Substitutions in a minibinder against a Phenylobacterium helix-turn-helix protein

The site on this helix-turn-helix domain-containing protein from Phenylobacterium sp. posed a problem of mixed chemistry. Arginines and glutamates lay close to valine, proline and tryptophan, so a binder had to cover nonpolar surface while accommodating the charges around it.

Target sequence: MQRSVRPEAAQVPSAADAAVTALQTEIWRLVRARFEAQRESRGLTQAALAAQLGVPRTQVCVWLREPGRMTVKAAARLLIAMGAELRCQVEERPVDGIKP

Starting binder, 84 residues: SDLIEKFEKFQKFIKEKAKEKGKPYSQEKVAKEYKGYEDEDEPMSPEEAYEDYLKNGNEEDEDWWDTLLYIAYLFYKKVKKLLA

This is the structural model for those sequences.
Amino acid sequence: MQRSVRPEAAQVPSAADAAVTALQTEIWRLVRARFEAQRESRGLTQAALAAQLGVPRTQVCVWLREPGRMTVKAAARLLIAMGAELRCQVEERPVDGIKP
Amino acid sequence: SDLIEKFEKFQKFIKEKAKEKGKPYSQEKVAKEYKGYEDEDEPMSPEEAYEDYLKNGNEEDEDWWDTLLYIAYLFYKKVKKLLA
Repeated sequence: MQRSVRPEAAQVPSAADAAVTALQTEIWRLVRARFEAQRESRGLTQAALAAQLGVPRTQVCVWLREPGRMTVKAAARLLIAMGAELRCQVEERPVDGIKP
Repeated sequence: SDLIEKFEKFQKFIKEKAKEKGKPYSQEKVAKEYKGYEDEDEPMSPEEAYEDYLKNGNEEDEDWWDTLLYIAYLFYKKVKKLLA
């Protein structure tokens, strides 16, 4: 239970919070794009995808509807089911000319 | 009707789950948060969604609660339409 009184001033997210949101959105966008491509190429449906994963169809709907509901686990399961996988790289942040 | 009976069974189920798991549940909040969530390609009835959840749902999956809330929204929407 969080007891801090966080006024709407929490509307200024930290750099870490912004990075989390950006990463979640990017992963979601990639998964969603793969689904759309599979829909167009072979008629994939959310129902068929759910059946392949052994999960409720509504869970797939929730995952694909917006970025905030898809975990990394869910993204990986969806991509494997669609014959794909995510590969990621870590890049240096360009911060004031400081190099690691 | 069959819809109202299933709705009442679902309401009992989700309220008990919310209490058991310490999850917040409110019909008013669900109606607000999940508006527009429907699968645009293949709409699913709330009855089908609930049966599908009972067959395939896994409470050890952290995503299950949002799925139940979405089903709650589907029931709310259909029952509201019936009573209008």

All structures and outcomes were computed, and statements about binding describe the predicted quality of the interface without support from experiment. The starting binder met the target through helices 2, 3 and 4 and two acidic loops. Each trial was compared with the template, meaning the best design up to that point.

Trial 1. G36E/Y37F/P43Y was predicted to weaken binding. All three positions lay in the loop after binder helix 2. Gly36 had formed a backbone hydrogen bond to target Arg65, while Tyr37 had packed against target Val62, Arg65, Glu66 and Arg69 and hydrogen-bonded to the last two. Pro43 had made no stable contact. The variant could not be placed reliably on the target. Loss of the tyrosine hydroxyl or of glycine's backbone freedom may have mattered, but the effects could not be separated. The starting design remained the template.

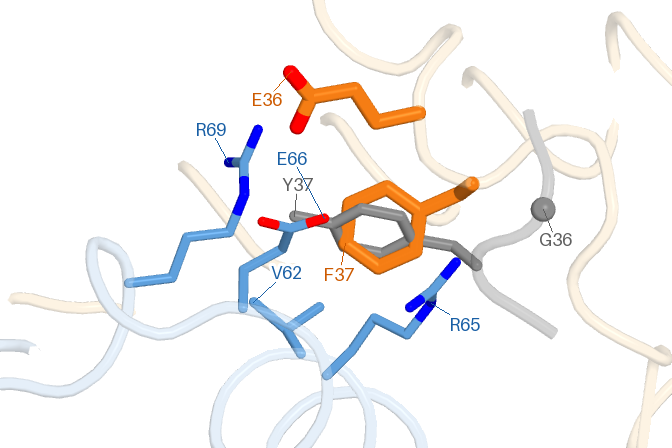
Binder substitutions Y37F and G36E near target Val62, Arg65, Glu66 and Arg69, with old side chains gray, new ones orange and target residues blue. Throughout, dashed lines are the polar contacts of just the one model drawn; the description keeps to bonds found in a majority of the models.

Trial 2. With D63V, the modelled interface improved greatly. Binder Asp63, in the loop before helix 4, had hydrogen-bonded to target Trp63 and rested against it. Valine gave up the hydrogen bond but packed against target Gln59, Trp63 and Arg69. Nearby, binder Asp61 gained packing and a hydrogen bond with Gln59, although binder Tyr37 no longer packed on Arg69. A compact nonpolar group probably suited the tryptophan and adjacent aliphatic segments better than a carboxylate, which is costly to remove from water. This variant became the template.

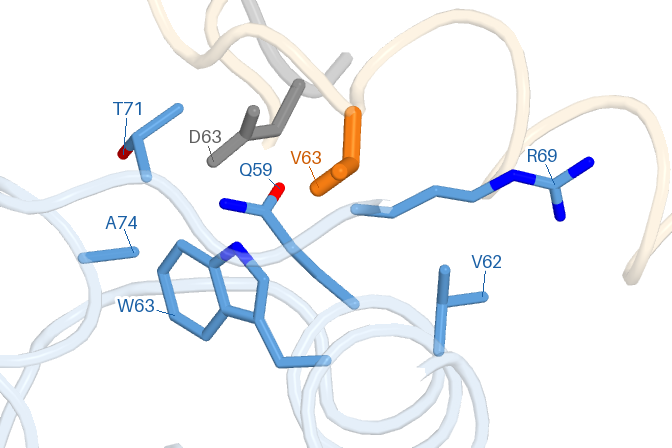
Binder D63V with target Gln59, Val62, Trp63, Arg69, Thr71 and Ala74.

Trial 3. E33K/M44I was predicted to strengthen binding. The charge reversal in binder helix 2 exchanged a salt bridge to target Arg69 for one to target Glu66, while binder Asp66 came close to the like charge of Glu66. In the loop, Ile44 packed against target Arg57 as methionine had. Lysine may have balanced this acidic cluster, or the more rigid isoleucine may have steadied the loop. Neither was tested alone, and both were carried forward.

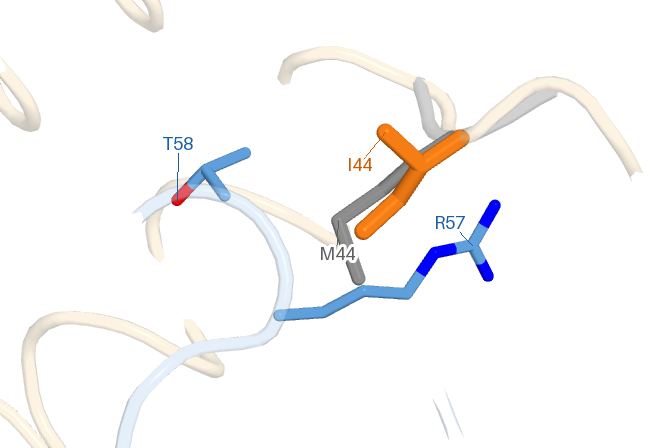
Binder M44I beside target Arg57 and Thr58.

Trial 4. The modelled interface deteriorated sharply with G36E/D52N/L74M, and no dependable binding arrangement emerged. Asp52, in binder helix 3, had packed on target Pro56 and hydrogen-bonded to the backbone of Arg57, a role that a neutral amide might fill less well. Leu74, in helix 4, had only grazed target Thr58. G36E again altered the residue whose backbone had bonded to target Arg65. Its presence in both poorly placed variants so far made it suspect without establishing it as the cause. The template was retained.

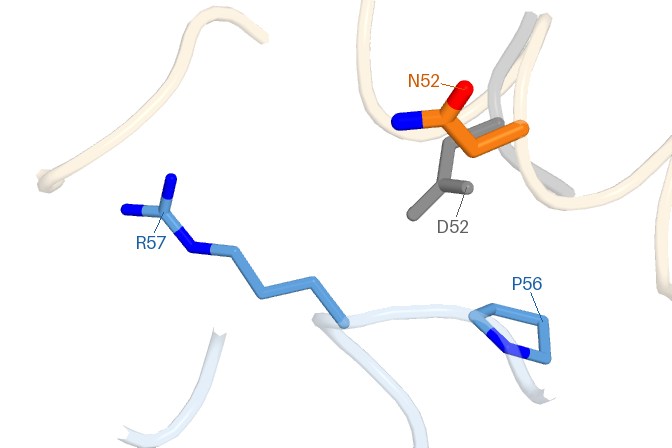
Binder D52N near target Pro56 and Arg57, with the variant overlaid on the earlier design's pose.

Trial 5. For Y70Q, the prediction was weaker binding. Tyr70, in binder helix 4, had covered target Thr58, Cys61 and Val62, whereas glutamine reached only Thr58. Binder Tyr53 also lost its packing on target Pro56. New contacts from binder Asp39 to target Gln46 and from binder Asp66 to target Val62 did not compensate. This largely nonpolar patch appeared to prefer a broad ring to a narrow polar chain, and Tyr70 was kept.

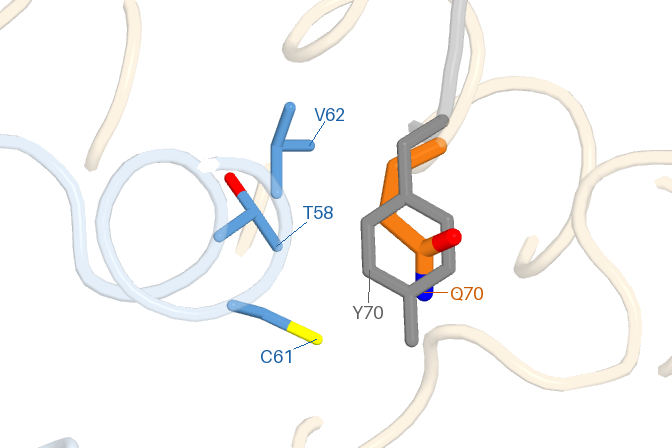
Binder Y70Q against target Thr58, Cys61 and Val62.

Trial 6. P43Y/V63M left predicted binding essentially unchanged. Binder Pro43 had brushed target Arg57, and tyrosine found no lasting partner. Met63 preserved the packing on target Trp63 and Arg69 but touched Val62 in place of Gln59. Binder Asp61 stopped packing on Gln59, and binder Tyr37 gained a backbone hydrogen bond to target Arg65. Another aliphatic side chain thus seemed tolerable at position 63, at least in this pairing. Neither substitution was adopted.

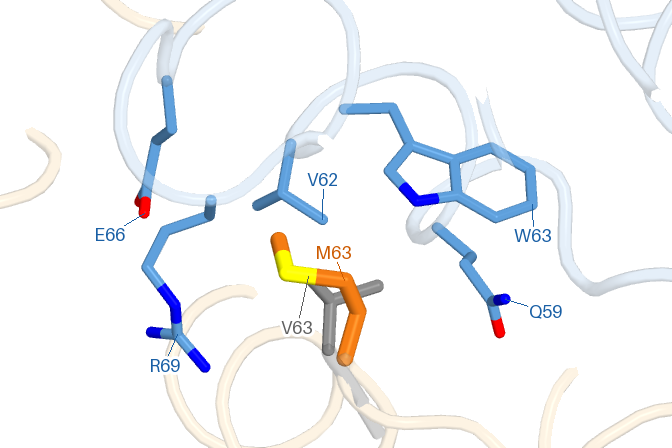
Binder V63M among target Gln59, Val62, Trp63, Glu66 and Arg69.

Trial 7. The modelled interface improved with Y37W/D39Q/E62D, all in binder loops. Tyr37 had packed on target Arg65 and Glu66 and hydrogen-bonded to Glu66, whereas tryptophan lay against Cys61, Val62 and Arg65. Gln39 gave up the aspartate's salt bridge to target Arg57 and scarcely reached that residue. Asp62 kept the glutamate's backbone hydrogen bond to target Arg69 and its packing on Thr71, and added hydrogen bonds to Trp63 and to the side chain and backbone of Thr71. Binder Glu40 also gained a hydrogen bond to target Gln46. Better nonpolar coverage by the indole and a better fit of the shorter acid were both plausible contributors. All three substitutions entered the template.

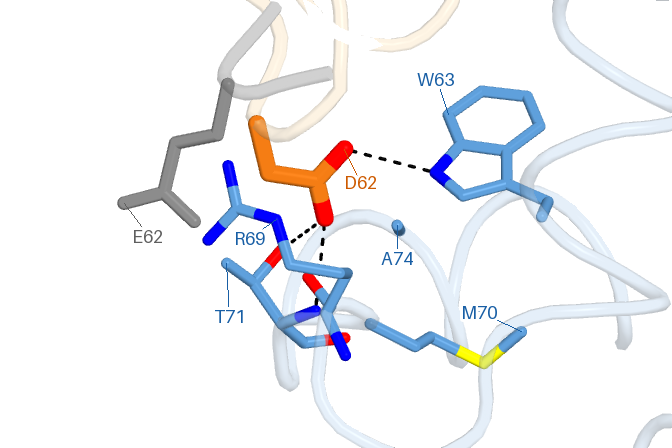
Binder E62D with target Trp63, Arg69, Met70, Thr71 and Ala74.

Trial 8. L74F was predicted to weaken binding. At this position in binder helix 4, leucine and phenylalanine alike made only marginal contact with target Thr58, so the contacts did not explain the result. Leu74 was retained.

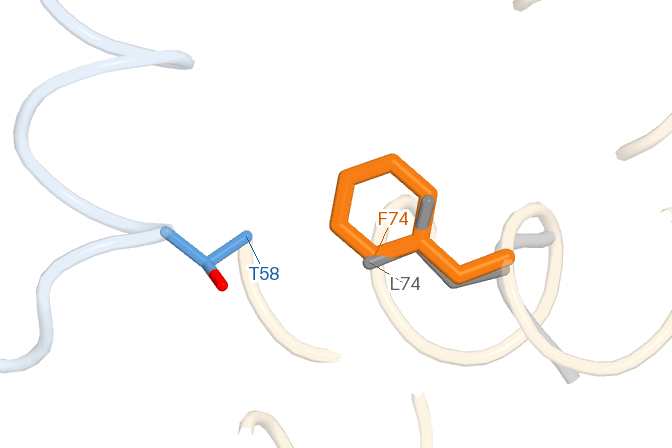
Binder L74F near target Thr58.

Trial 9. K33H made little difference to the modelled interface. Histidine in binder helix 2 replaced the lysine's salt bridge to target Glu66 with a hydrogen bond, and binder Asp66 no longer sat close to that glutamate. A polar partner for Glu66 apparently served about as well as a fully charged one. The template kept Lys33.

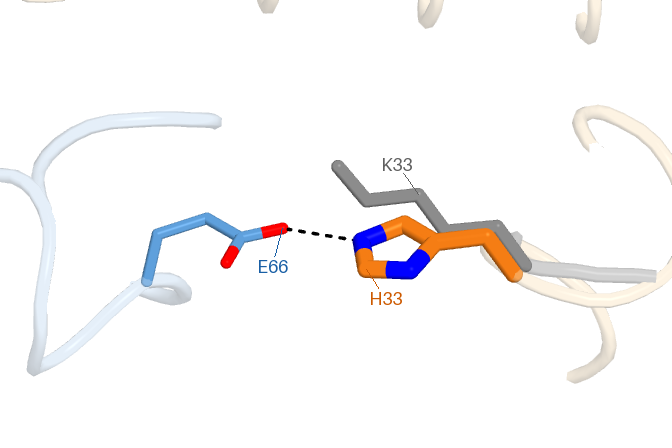
Binder K33H beside target Glu66.

Trial 10. Predicted binding was about the same after E38D. Shortening this binder loop residue removed its backbone hydrogen bond to target Arg65 and left it without a regular contact. Binder Glu40 lost salt bridges to target Arg32 and Arg39, but also its unfavorable proximity to Glu36. Binder Glu42 gained packing on target Thr45 and Gln46 and a hydrogen bond to the Gln46 backbone. The loop seemed able to trade one set of polar contacts for another, and the template was unchanged.

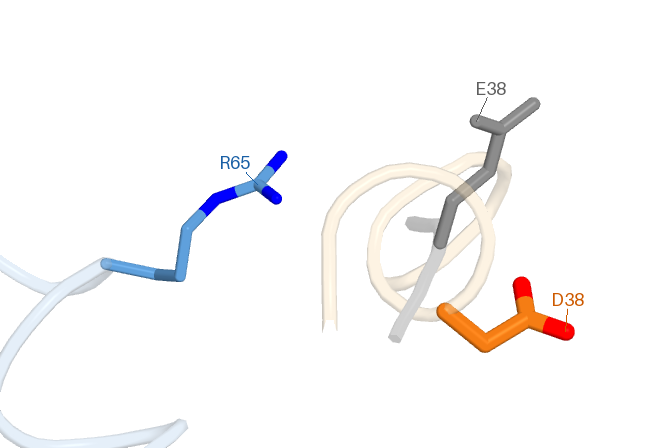
Binder E38D near target Arg65.

Trial 11. D62F/D66T was predicted to weaken binding severely, and the binder's position became uncertain. Binder Asp62 had hydrogen-bonded to target Trp63, Arg69 and Thr71, and phenylalanine offered bulk with no side-chain hydrogen bonding. Asp66, in binder helix 4, had packed on Arg69 and formed a salt bridge with it, despite lying near target Glu66. Removing both carboxylates probably dismantled this polar network, although their individual shares were unresolved. Both aspartates were kept.

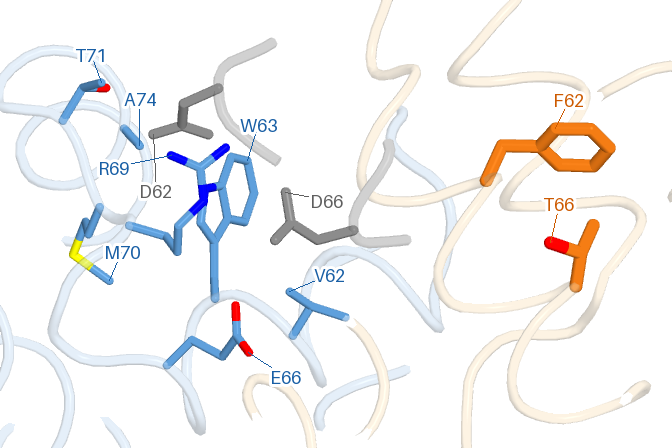
Binder D62F/D66T overlaid on the earlier design's pose, with target Val62, Trp63, Glu66, Arg69, Met70, Thr71 and Ala74.

Trial 12. With V63Q, the modelled interface deteriorated. The glutamine still packed on target Val62, Trp63 and Arg69, and it formed a hydrogen bond to Glu66 and a backbone hydrogen bond to Gln59. However, binder Asp61 lost its hold on Gln59, and binder Lys33 approached the like charge of Arg69. Binder Asp62 traded its side-chain hydrogen bond to Trp63 for backbone bonds to Gln59 and Trp63. The new bonds seemingly did not repay placing a polar group here and disturbing the loop. Val63 stayed.

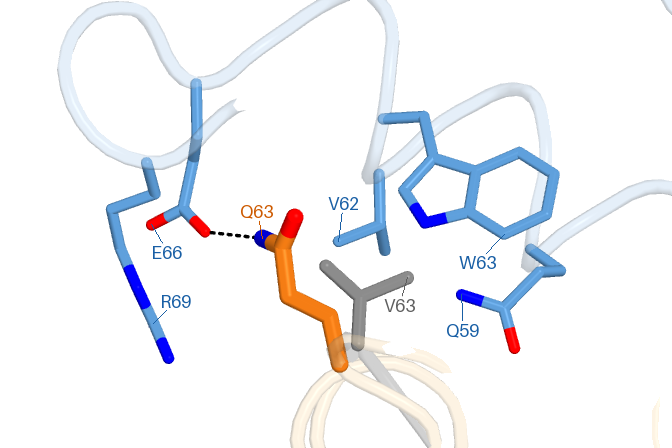
Binder V63Q among target Gln59, Val62, Trp63, Glu66 and Arg69.

Trial 13. Much weaker binding was predicted for T67H. Thr67, in binder helix 4, had packed on target Thr58 and Gln59. Histidine extended this packing to Pro56 and Val62 and hydrogen-bonded to Thr58 and the Gln59 backbone. Elsewhere, binder Tyr53 lost contact with Pro56, binder Ile71 lost contact with Thr58, and binder Glu38 lost its backbone bond to target Arg65. The ring probably acted as a wedge, making its own contacts at the expense of the surrounding fit. Thr67 was retained.

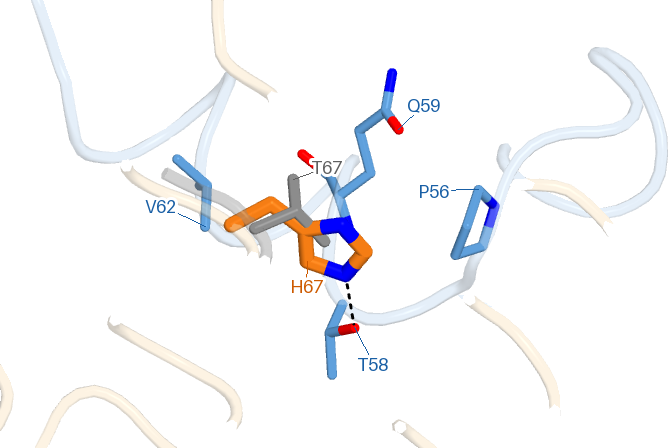
Binder T67H against target Pro56, Thr58, Gln59 and Val62.

Trial 14. V63A was predicted to weaken binding. Of the valine's partners on the target, Gln59, Val62, Trp63 and Arg69, alanine reached only Trp63. Binder Asp61 lost its packing on Gln59, and binder Asp62 its hydrogen bond to Trp63. Binder Lys33 left target Glu66 and neared Arg69, while binder Gly36 regained its backbone bond to target Arg65. A methyl group was probably too small to fill the space, and the template stood.

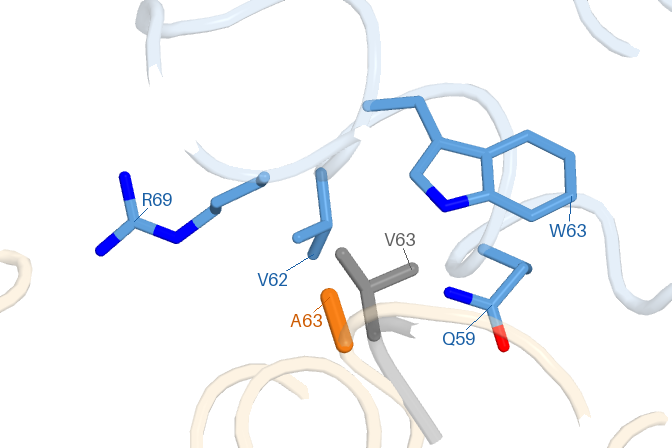
Binder V63A with target Gln59, Val62, Trp63 and Arg69.

Trial 15. D41T/E42W/P43W caused a large deterioration of the modelled interface, leaving no well-defined complex. Binder Asp41 had packed on target Thr45 and Gln46 and hydrogen-bonded to the backbone of Gln46 and Ala47. Glu42 had made a backbone hydrogen bond to target Arg57, which Pro43 had lightly touched. Removing two acids and a proline while adding two indoles may have reshaped the loop and reduced its attraction to the nearby arginines. None of the substitutions was kept.

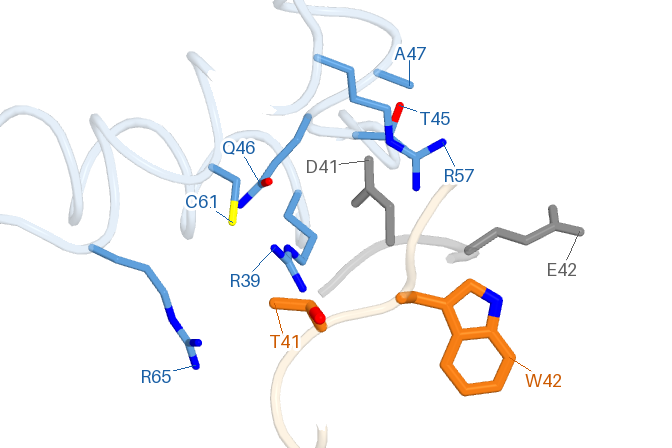
Binder D41T/E42W overlaid on the earlier design's pose, with target Arg39, Thr45, Gln46, Ala47, Arg57, Cys61 and Arg65.

Trial 16. P43I/D52E/V63F was predicted to weaken binding markedly. Binder Ile43 made no persistent contact. Glu52 preserved the aspartate's interactions with target Pro56 and Arg57 and added a salt bridge to Arg57, as did binder Glu48. Phe63 packed on target Val62, Glu66 and Arg69 but missed Gln59 and Trp63. Despite some further packing gains, hydrogen bonds were lost from binder Asp41, Glu42 and Asp61 to target Ala47, Arg57 and Gln59, respectively. The ring may have been too bulky for the valine's niche, though the combination prevented a firm assignment. The template was retained.

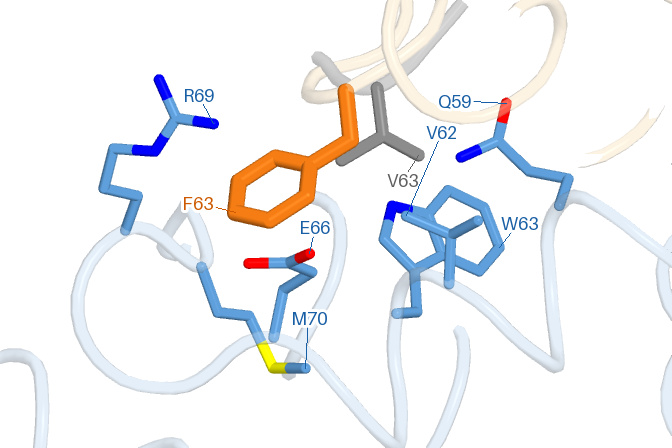
Binder V63F with target Gln59, Val62, Trp63, Glu66, Arg69 and Met70.

The best design overall came from trial 7 and carried E33K/Y37W/D39Q/M44I/E62D/D63V. Its interface was modelled with confidence, and it was predicted to bind much more strongly than the starting design.

Final binder: SDLIEKFEKFQKFIKEKAKEKGKPYSQEKVAKKYKGWEQEDEPISPEEAYEDYLKNGNEEDDVWWDTLLYIAYLFYKKVKKLLA

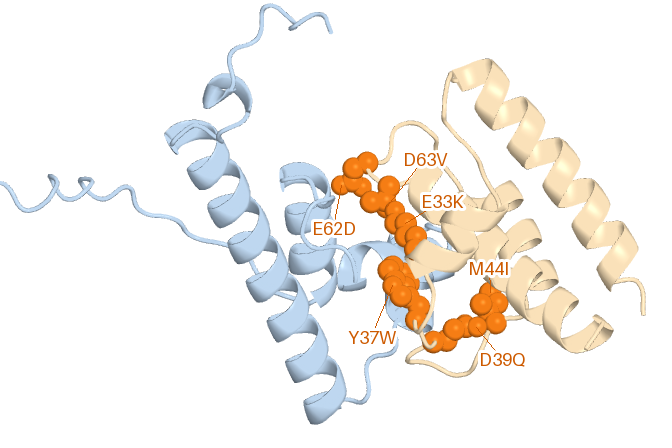
The final complex, with the target pale blue, the binder pale orange and side chains that differ from the start as orange spheres.

The predictions favored a closely fitted nonpolar center bordered by polar contacts. The clearest preference was for a medium-sized aliphatic side chain at binder position 63, against target Trp63, where valine outperformed aspartate, glutamine and alanine. Aromatic Tyr70 and small Thr67 suited the target surface from Thr58 to Val62. With less direct evidence, the predictions also favored Trp37 over target Cys61 and Val62, binder aspartates at 62 and 66 near target Thr71 and Arg69, and Asp41 and Asp52 against exposed target backbone. Lysine or histidine at binder position 33 could partner target Glu66. Substitutions to avoid were histidine at 67, glutamine at 70 and phenylalanine at 74, and probably glutamate at 36 and large aromatics in place of the loop acids. Extra hydrogen bonds or salt bridges brought no predicted benefit when neighboring contacts were displaced.